# Designing a minibinder for a biofilm regulator

The target, the master regulator for biofilm formation from Paenibacillaceae (possibly one domain of it): MEHFTNTEMVVREDILAKTKELAQLLTTSTEVQFYQQAERQIATNEHIQTLISAIKKKQKEIVAFEKFDNEVMVKKIEKEIEDLQDELDNIPIVREFQQSQVDINYQLQLVMSVIRDTIADKINVEAGETPPPSTCSE

The starting binder: SEEARERILRLLEELEEAAREFLRRMWRSWWDRDSDSGDDDDGDGSGRFSFPFRQFLRSFVELLLEIAEVLEEMEEEEES

Structure prediction before any mutation:
């Protein structure tokens, strides 16, 4: 009786604790704060917005040339997009923005992995390897 | 039971997909802000970022509670 009660309480407590940890990550982390500040600076930076608009325009151009089966122009525009993205990625505030997304993604995956492993252990234990009464040699 | 195990695995996939969707929205927020929307008031920038977090947290909690309910059902089946 206490075994089942303790097991159920541990699973719920683990899940609630990981939910709270994720909420803290998403609302108070330095990475999220950097993301918010970088987003505002990016929105008001004319050079960055010009690069973004140029990339969007060239992506639309690729679709048109693909319809006309013009592989030479498609490859040329793909190279131009790569050059524009490289220039964008070398801007410090853009790098910080991308790094914050990477950091948040890693932290989320770590929390999710722990949750997944905890639940998977409970599923496998209930699948029949729970200590059977065969230890009832007590 | 195998049905409960499959349901838990599907719920875990939904949880992971919700996290990926949240991250995708974070990345695309600066791309989509200047799209054809035009008249979104960005005077409250914290609202945008806070809104995706709240939406994700709500979905996350709902999925975890459903997983816990299925785990309780599995414990009852094992005892019967």
């Amino acid at each position: 009786m206490e075994h089942f009660t303790n097991t159920e309480m541990v699973v719920r407590e683990d899940i609630l604790a990981k939910t709270k940890e994720l909420a803290q990550l998403l609302t108070t982390s330095t990475e999220v704060q950097f993301y918010q500040q970088a987003e505002r600076q990016i929105a008001t930076n004319e050079h960055i917005q010009t690069l973004i608009s140029a990339i969007k325009k060239k992506q639309k151009e690729i679709v048109a040339f693909e319809k006309f089966d013009n592989e030479v122009m498609v490859k040329k525009i793909e190279k131009e997009i790569e050059d524009l993205q490289d220039e964008l990625d070398n801007i410090p505030i853009v790098r910080e923005f991308q790094q914050s997304q990477v950091d948040i993604n890693y932290q989320l995956q770590l929390v999710m992995s722990v949750i997944r492993d905890t639940i998977a252990d409970k599923i496998n234990v209930e699948a029949g390897e729970t200590p059977p009464p065969s230890t009832c040699s007590e | 039971s195998e049905e409960a195990r499959e349901r838990i695995l599907r719920l875990l996939e939904e949880l992971e997909e919700a996290a990926r969707e949240f991250l995708r929205r974070m990345w695309r927020s600066w791309w989509d802000r200047d799209s054809d929307s035009g008249d979104d008031d960005d005077g409250d920038g914290s609202g945008r970022f806070s809104f995706p977090f709240r939406q994700f947290l709500r979905s996350f909690v709902e999925l975890l509670l459903e997983i816990a309910e299925v785990l309780e059902e599995m414990e009852e089946e094992e005892e019967s």

The site is helical. It offers nonpolar residues such as I15, L22, L108, M112 and I119, charged ones such as R12 and R116, and a patch around I52 and F97. The binder meets it with two helices joined by a loop.

All structures and effects on binding here are computed predictions, not measurements. Each round mutates the template, the best binder so far.

## The helical face and its edges

Problem 1. Is the F49Y, L71F variant predicted to bind worse than the template?

Solution. No, they are comparable, and the template stays. In helix 2, F71 rests against target R12, I15, K122 and I123, where leucine made only glancing contacts. But Y49 gives up phenylalanine's packing on target V32, Y35 and Q36, and other helix 2 contacts disappear. Gains and losses may cancel.

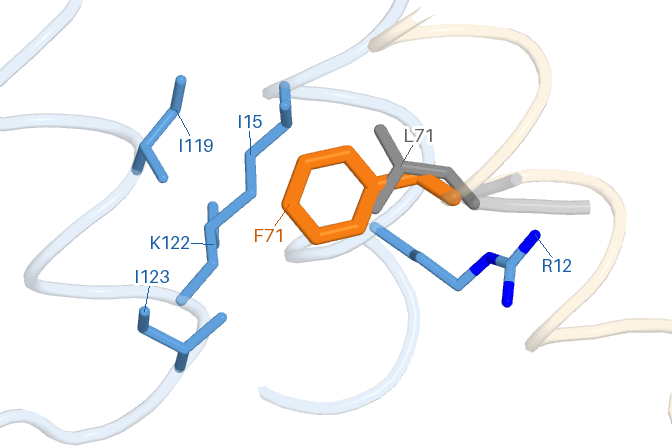
L71F near target R12, I15, K122 and I123, with the old side chain gray, the new orange and the target blue. Only one of the repeated predictions is pictured each time, with dashes for its possible hydrogen bonds; the text follows the consensus of the predictions, so the two can differ.

Problem 2. Is the E17A, F60L variant a predicted improvement?

Solution. Yes, and it becomes the template. Position 17 in helix 1 makes no lasting target contact either way. F60 touched target T19, L22, M112 and I115, while L60 keeps only T19. The contacts do not explain the gain, and neither mutation can be credited alone.

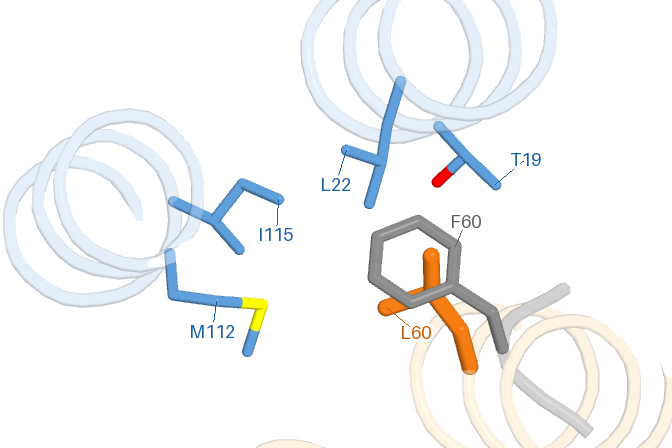
F60L near target T19, L22, M112 and I115.

Problem 3. Would the D32E, L71K variant be expected to outcompete the template?

Solution. No, it would plausibly lose badly, and its placement is uncertain. Loop residue D32 only grazed target K56, and L71 grazed target E126. Such light contacts explain little, though lysine may disrupt a position that suits nonpolar side chains.

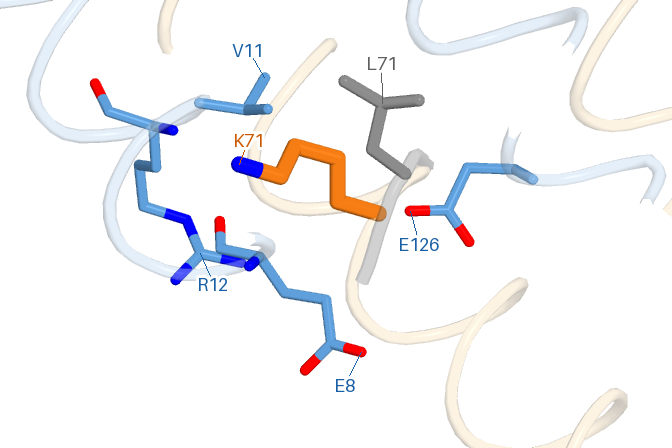
L71K on the earlier pose, near target E8, V11, R12 and E126.

Problem 4. Are L64F and E72L together likely to hurt the interaction?

Solution. Yes, they likely do, and no reliable pose emerges. In helix 2, L64 lay against target I15, and E72 formed a salt bridge with target R12. Leucine cannot keep that bridge, and phenylalanine may crowd the interface.

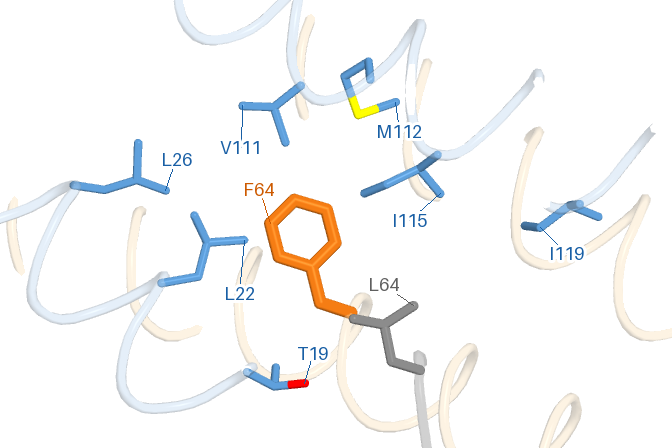
L64F near target T19, L22, M112, I115 and I119.

Problem 5. How would predicted binding shift with L15F?

Solution. It would likely weaken. Both side chains at this helix 1 position touch target M112, but binder L60 loses its contact with target T19. The larger ring may push the neighboring helix out of place.

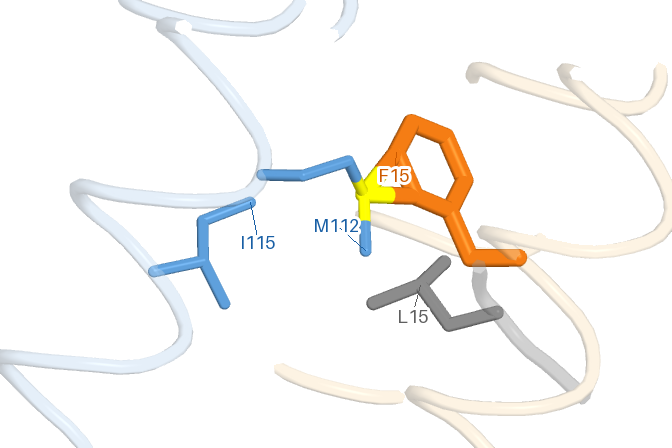
L15F near target M112 and I115.

Problem 6. Do L15W and L64N improve predicted binding?

Solution. No, they make it far worse, with no dependable pose. The two leucines covered target M112 and I15, respectively. Tryptophan adds still more bulk than phenylalanine, and asparagine brings a polar amide to a nonpolar surface. Either could be responsible.

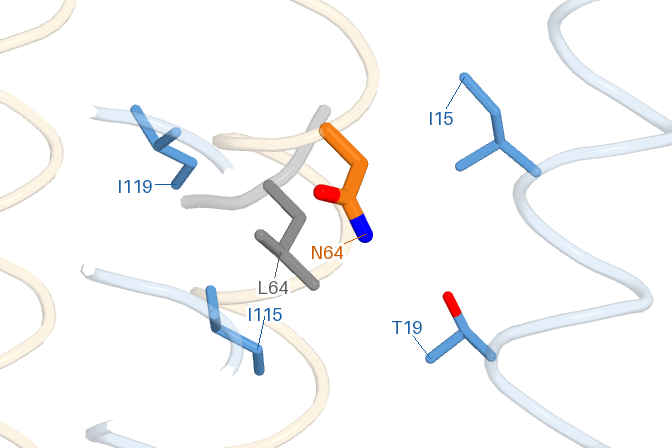
L64N near target I15, T19, I115 and I119.

## Around target R116, A23 and Y35

Problem 7. Is the E13D, L57M variant predicted to bind worse than the template?

Solution. No, it does better and becomes the template. In helix 1, D13 forms a salt bridge with target R116, whereas E13 had no steady partner. In helix 2, flexible M57 extends leucine's contact with target A23 to T19 and L22. Binder F56 also reaches target M112. Both mutations may contribute.

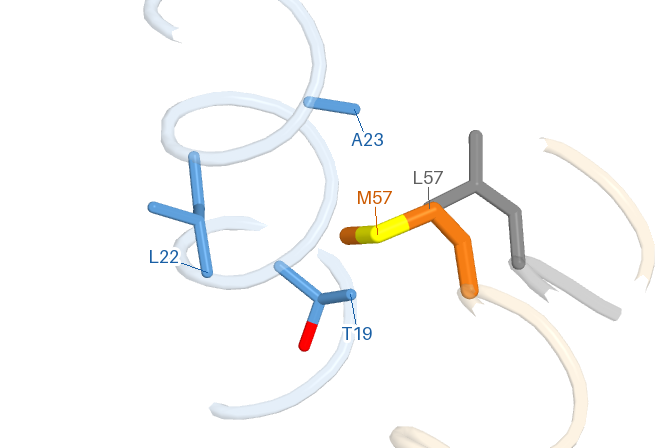
L57M near target T19, L22 and A23.

Problem 8. Is the F22Y, R33E variant a predicted improvement?

Solution. No, it is a large step backward, and the pose is unresolved. F22 in helix 1 sat against target L108, where an added hydroxyl may be costly to bury. R33 only brushed target K56, so its contacts say little about the effect of reversing this loop charge.

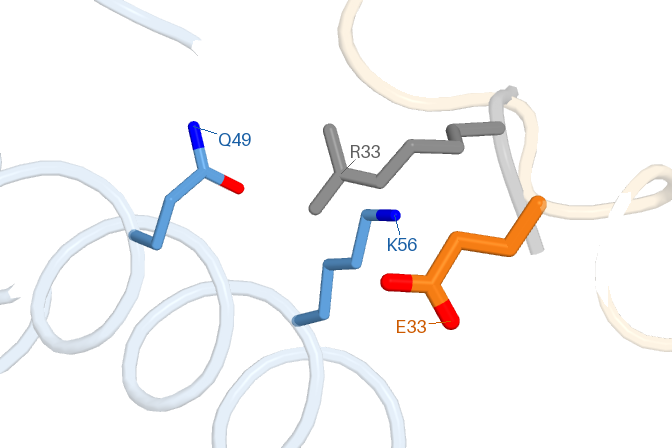
R33E on the earlier pose, near target Q49 and K56.

Problem 9. Would the I8S, F49V variant be expected to outcompete the template?

Solution. No, it would plausibly lose by a wide margin, and it has no trustworthy placement. I8 in helix 1 met target I123, while F49 covered target V32, Y35 and Q36. Both replacements are smaller, probably removing nonpolar packing at opposite ends of the interface.

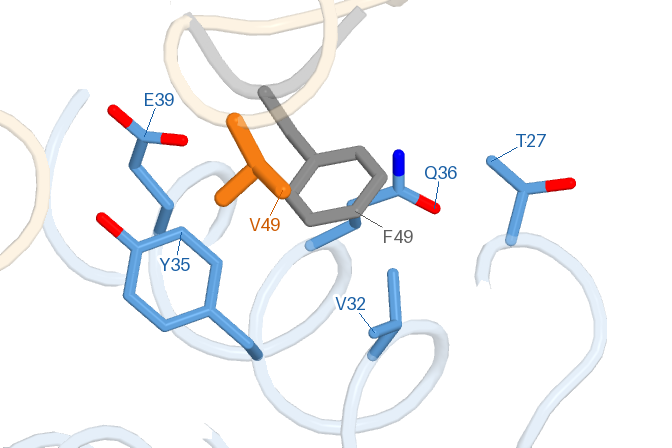
F49V near target T27, V32, Y35, Q36 and E39.

Problem 10. Are M57L and M74I likely to hurt the interaction?

Solution. Yes, they likely do. L57 retains target A23 but loses T19 and L22, while I74, unlike M74, just reaches target E126. Binder F56 leaves target M112, and binder R48 loses its salt bridge to target E39. This supports methionine at 57, without isolating its effect.

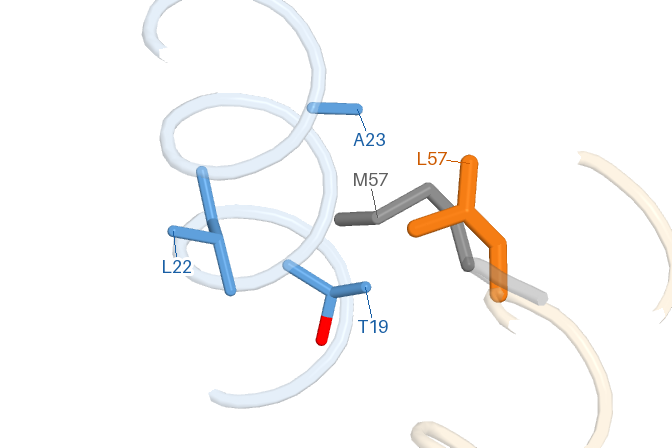
M57L near target T19, L22 and A23.

Problem 11. How would predicted binding shift with L65I?

Solution. It would probably hold level, so the template stays. Both isomers pack against target R12 and I15 from helix 2, suggesting that branching matters little here. Elsewhere, binder R5 gains a hydrogen bond to target N124, while binder R48 loses its bridge to target E39.

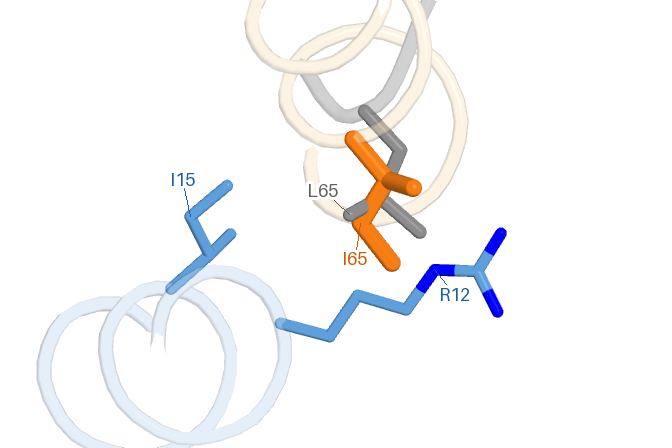
L65I near target R12 and I15.

Problem 12. Does E16I improve predicted binding?

Solution. No, it makes it far worse, leaving the pose uncertain. E16 in helix 1 lay against target R116 and formed a salt bridge with it. Isoleucine has no charge to offer and is less suited to a helix. Binder D13 apparently cannot compensate.

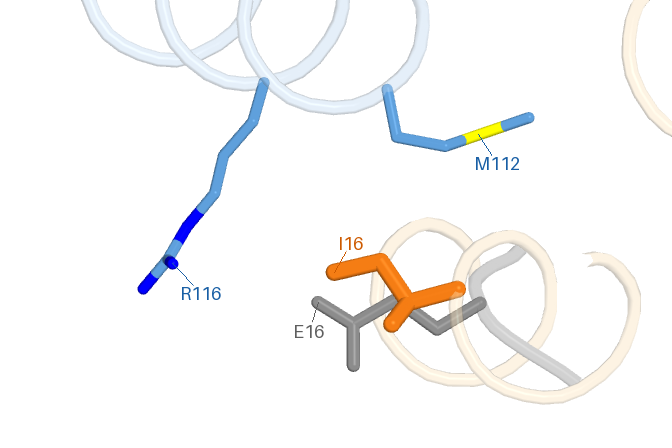
E16I near target M112 and R116.

Problem 13. Is the M57Y, A68F variant predicted to bind worse than the template?

Solution. Yes, far worse, and the pose shifts. Y57 trades target T19, L22 and A23 for L26 and T27. F68 meets target I119, whereas alanine skimmed V11 and I15. The added bulk may displace helix 2 despite creating new contacts.

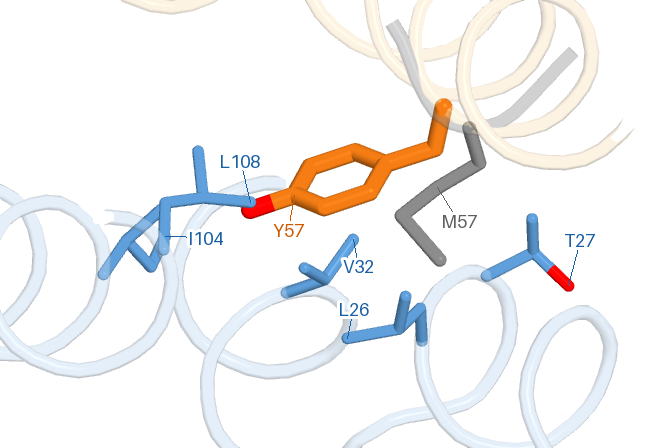
M57Y on the new pose, near target L26, T27, V32, I104 and L108.

## The loop and the target M112 region

Problem 14. Is the W30P variant a predicted improvement?

Solution. Yes, and it becomes the template. W30 packed against target I42, I52 and F97, with a backbone hydrogen bond to K56. P30 only grazes target I52, L88 and V94. A backbone hydrogen bond to target Q101 passes from binder M26 to R28. Removing the large ring may let the loop settle better.

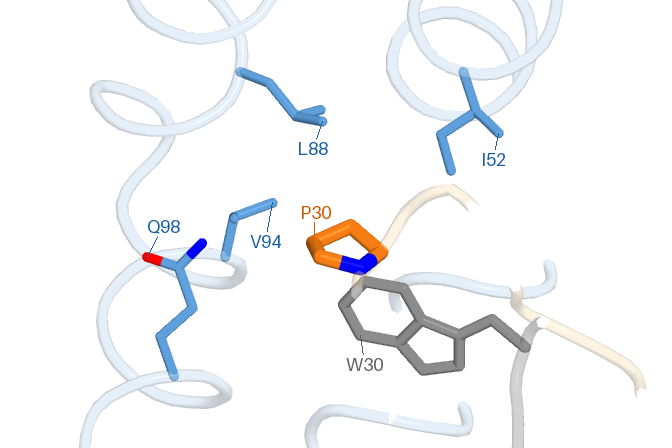
W30P on the new pose, near target I52, L88, V94 and Q98.

Problem 15. Would the L15N, L60Y variant be expected to outcompete the template?

Solution. No, it would plausibly lose heavily, with no settled pose. L15 touched target M112, and L60 touched target T19. Both replacements bring polar groups into a largely nonpolar region, and tyrosine adds bulk, so either may disturb the fit.

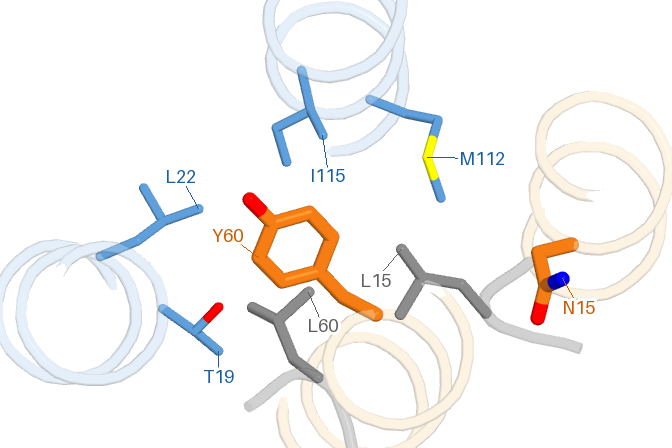
L60Y and L15N near target T19, L22, M112 and I115.

Problem 16. Are P30R and E72M likely to hurt the interaction?

Solution. No, they should actually help, and the variant becomes the template. R30 replaces proline's faint contacts with packing and a backbone hydrogen bond to target Q85. M72 rests on target E8, where glutamate only skimmed V11, and losing a negative charge there may ease repulsion. Binder S50 gains a hydrogen bond to target Q36. The credit cannot be divided.

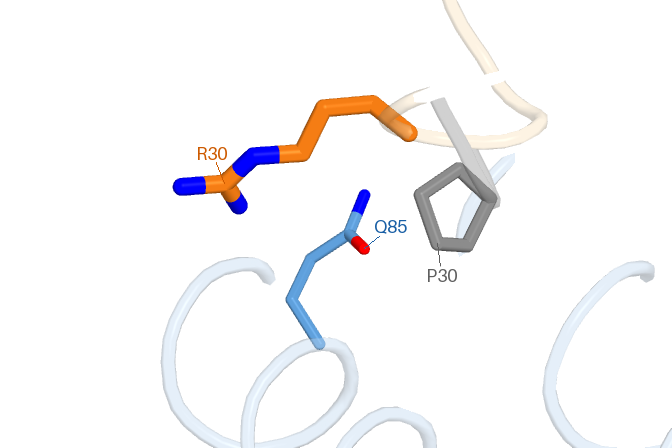
P30R on the new pose, near target Q85.

Problem 17. How would predicted binding shift with L12W and R28Q?

Solution. It would likely weaken sharply, and the placement becomes unclear. L12 in helix 1 fitted against target R116 and I119, where tryptophan may be too large. Loop residue R28 lay on target F97 and made a backbone hydrogen bond to Q101, an arrangement that shorter glutamine might disturb.

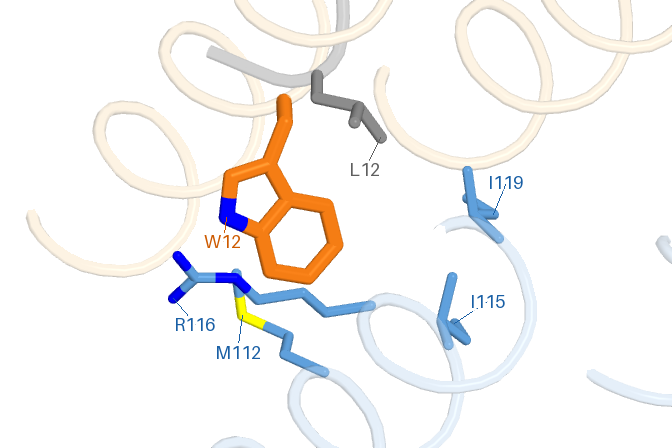
L12W near target M112, I115, R116 and I119.

## What this target wants

The best design comes from round 16. It carries E13D, E17A, W30R, L57M, F60L and E72M, has a confidently modelled interface, and is predicted to bind far better than the start.

Its sequence: SEEARERILRLLDELEAAAREFLRRMWRSRWDRDSDSGDDDDGDGSGRFSFPFRQFMRSLVELLLEIAEVLMEMEEEEES

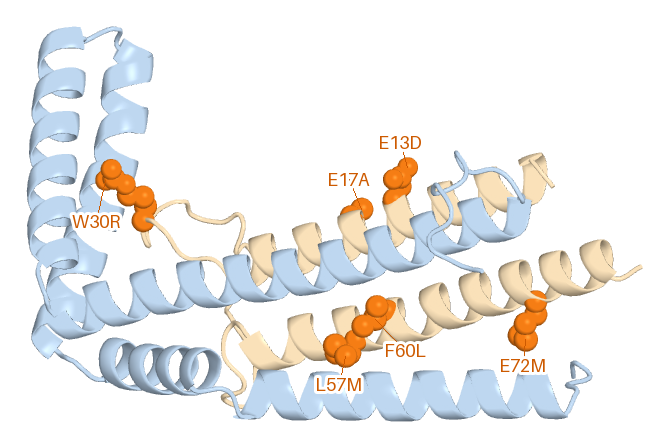
The final complex, with the target pale blue, the binder pale orange and changed side chains as orange spheres.

The predictions favor medium-sized nonpolar side chains along the helices: binder L12 against target I119, L15 against M112, M57 and L60 against T19, and L64 against I15. Binder I8, F22 and F49 extend this packing, and position 65 accepts leucine or isoleucine.

They also favor acidic residues facing target R116, most clearly binder E16, with D13 alongside. In the loop, position 30 does not need an aromatic ring. The final model places binder R30 by target Q85 and binder W31 against target I42, I52, L88, V94 and F97.

The predictions argue against removing the charge at 16 or putting a ring at 15. Paired mutations also suggest avoiding polar groups or extra bulk in the central packing, and smaller side chains at 8 and 49. A good fit appears to matter more than a large contact area.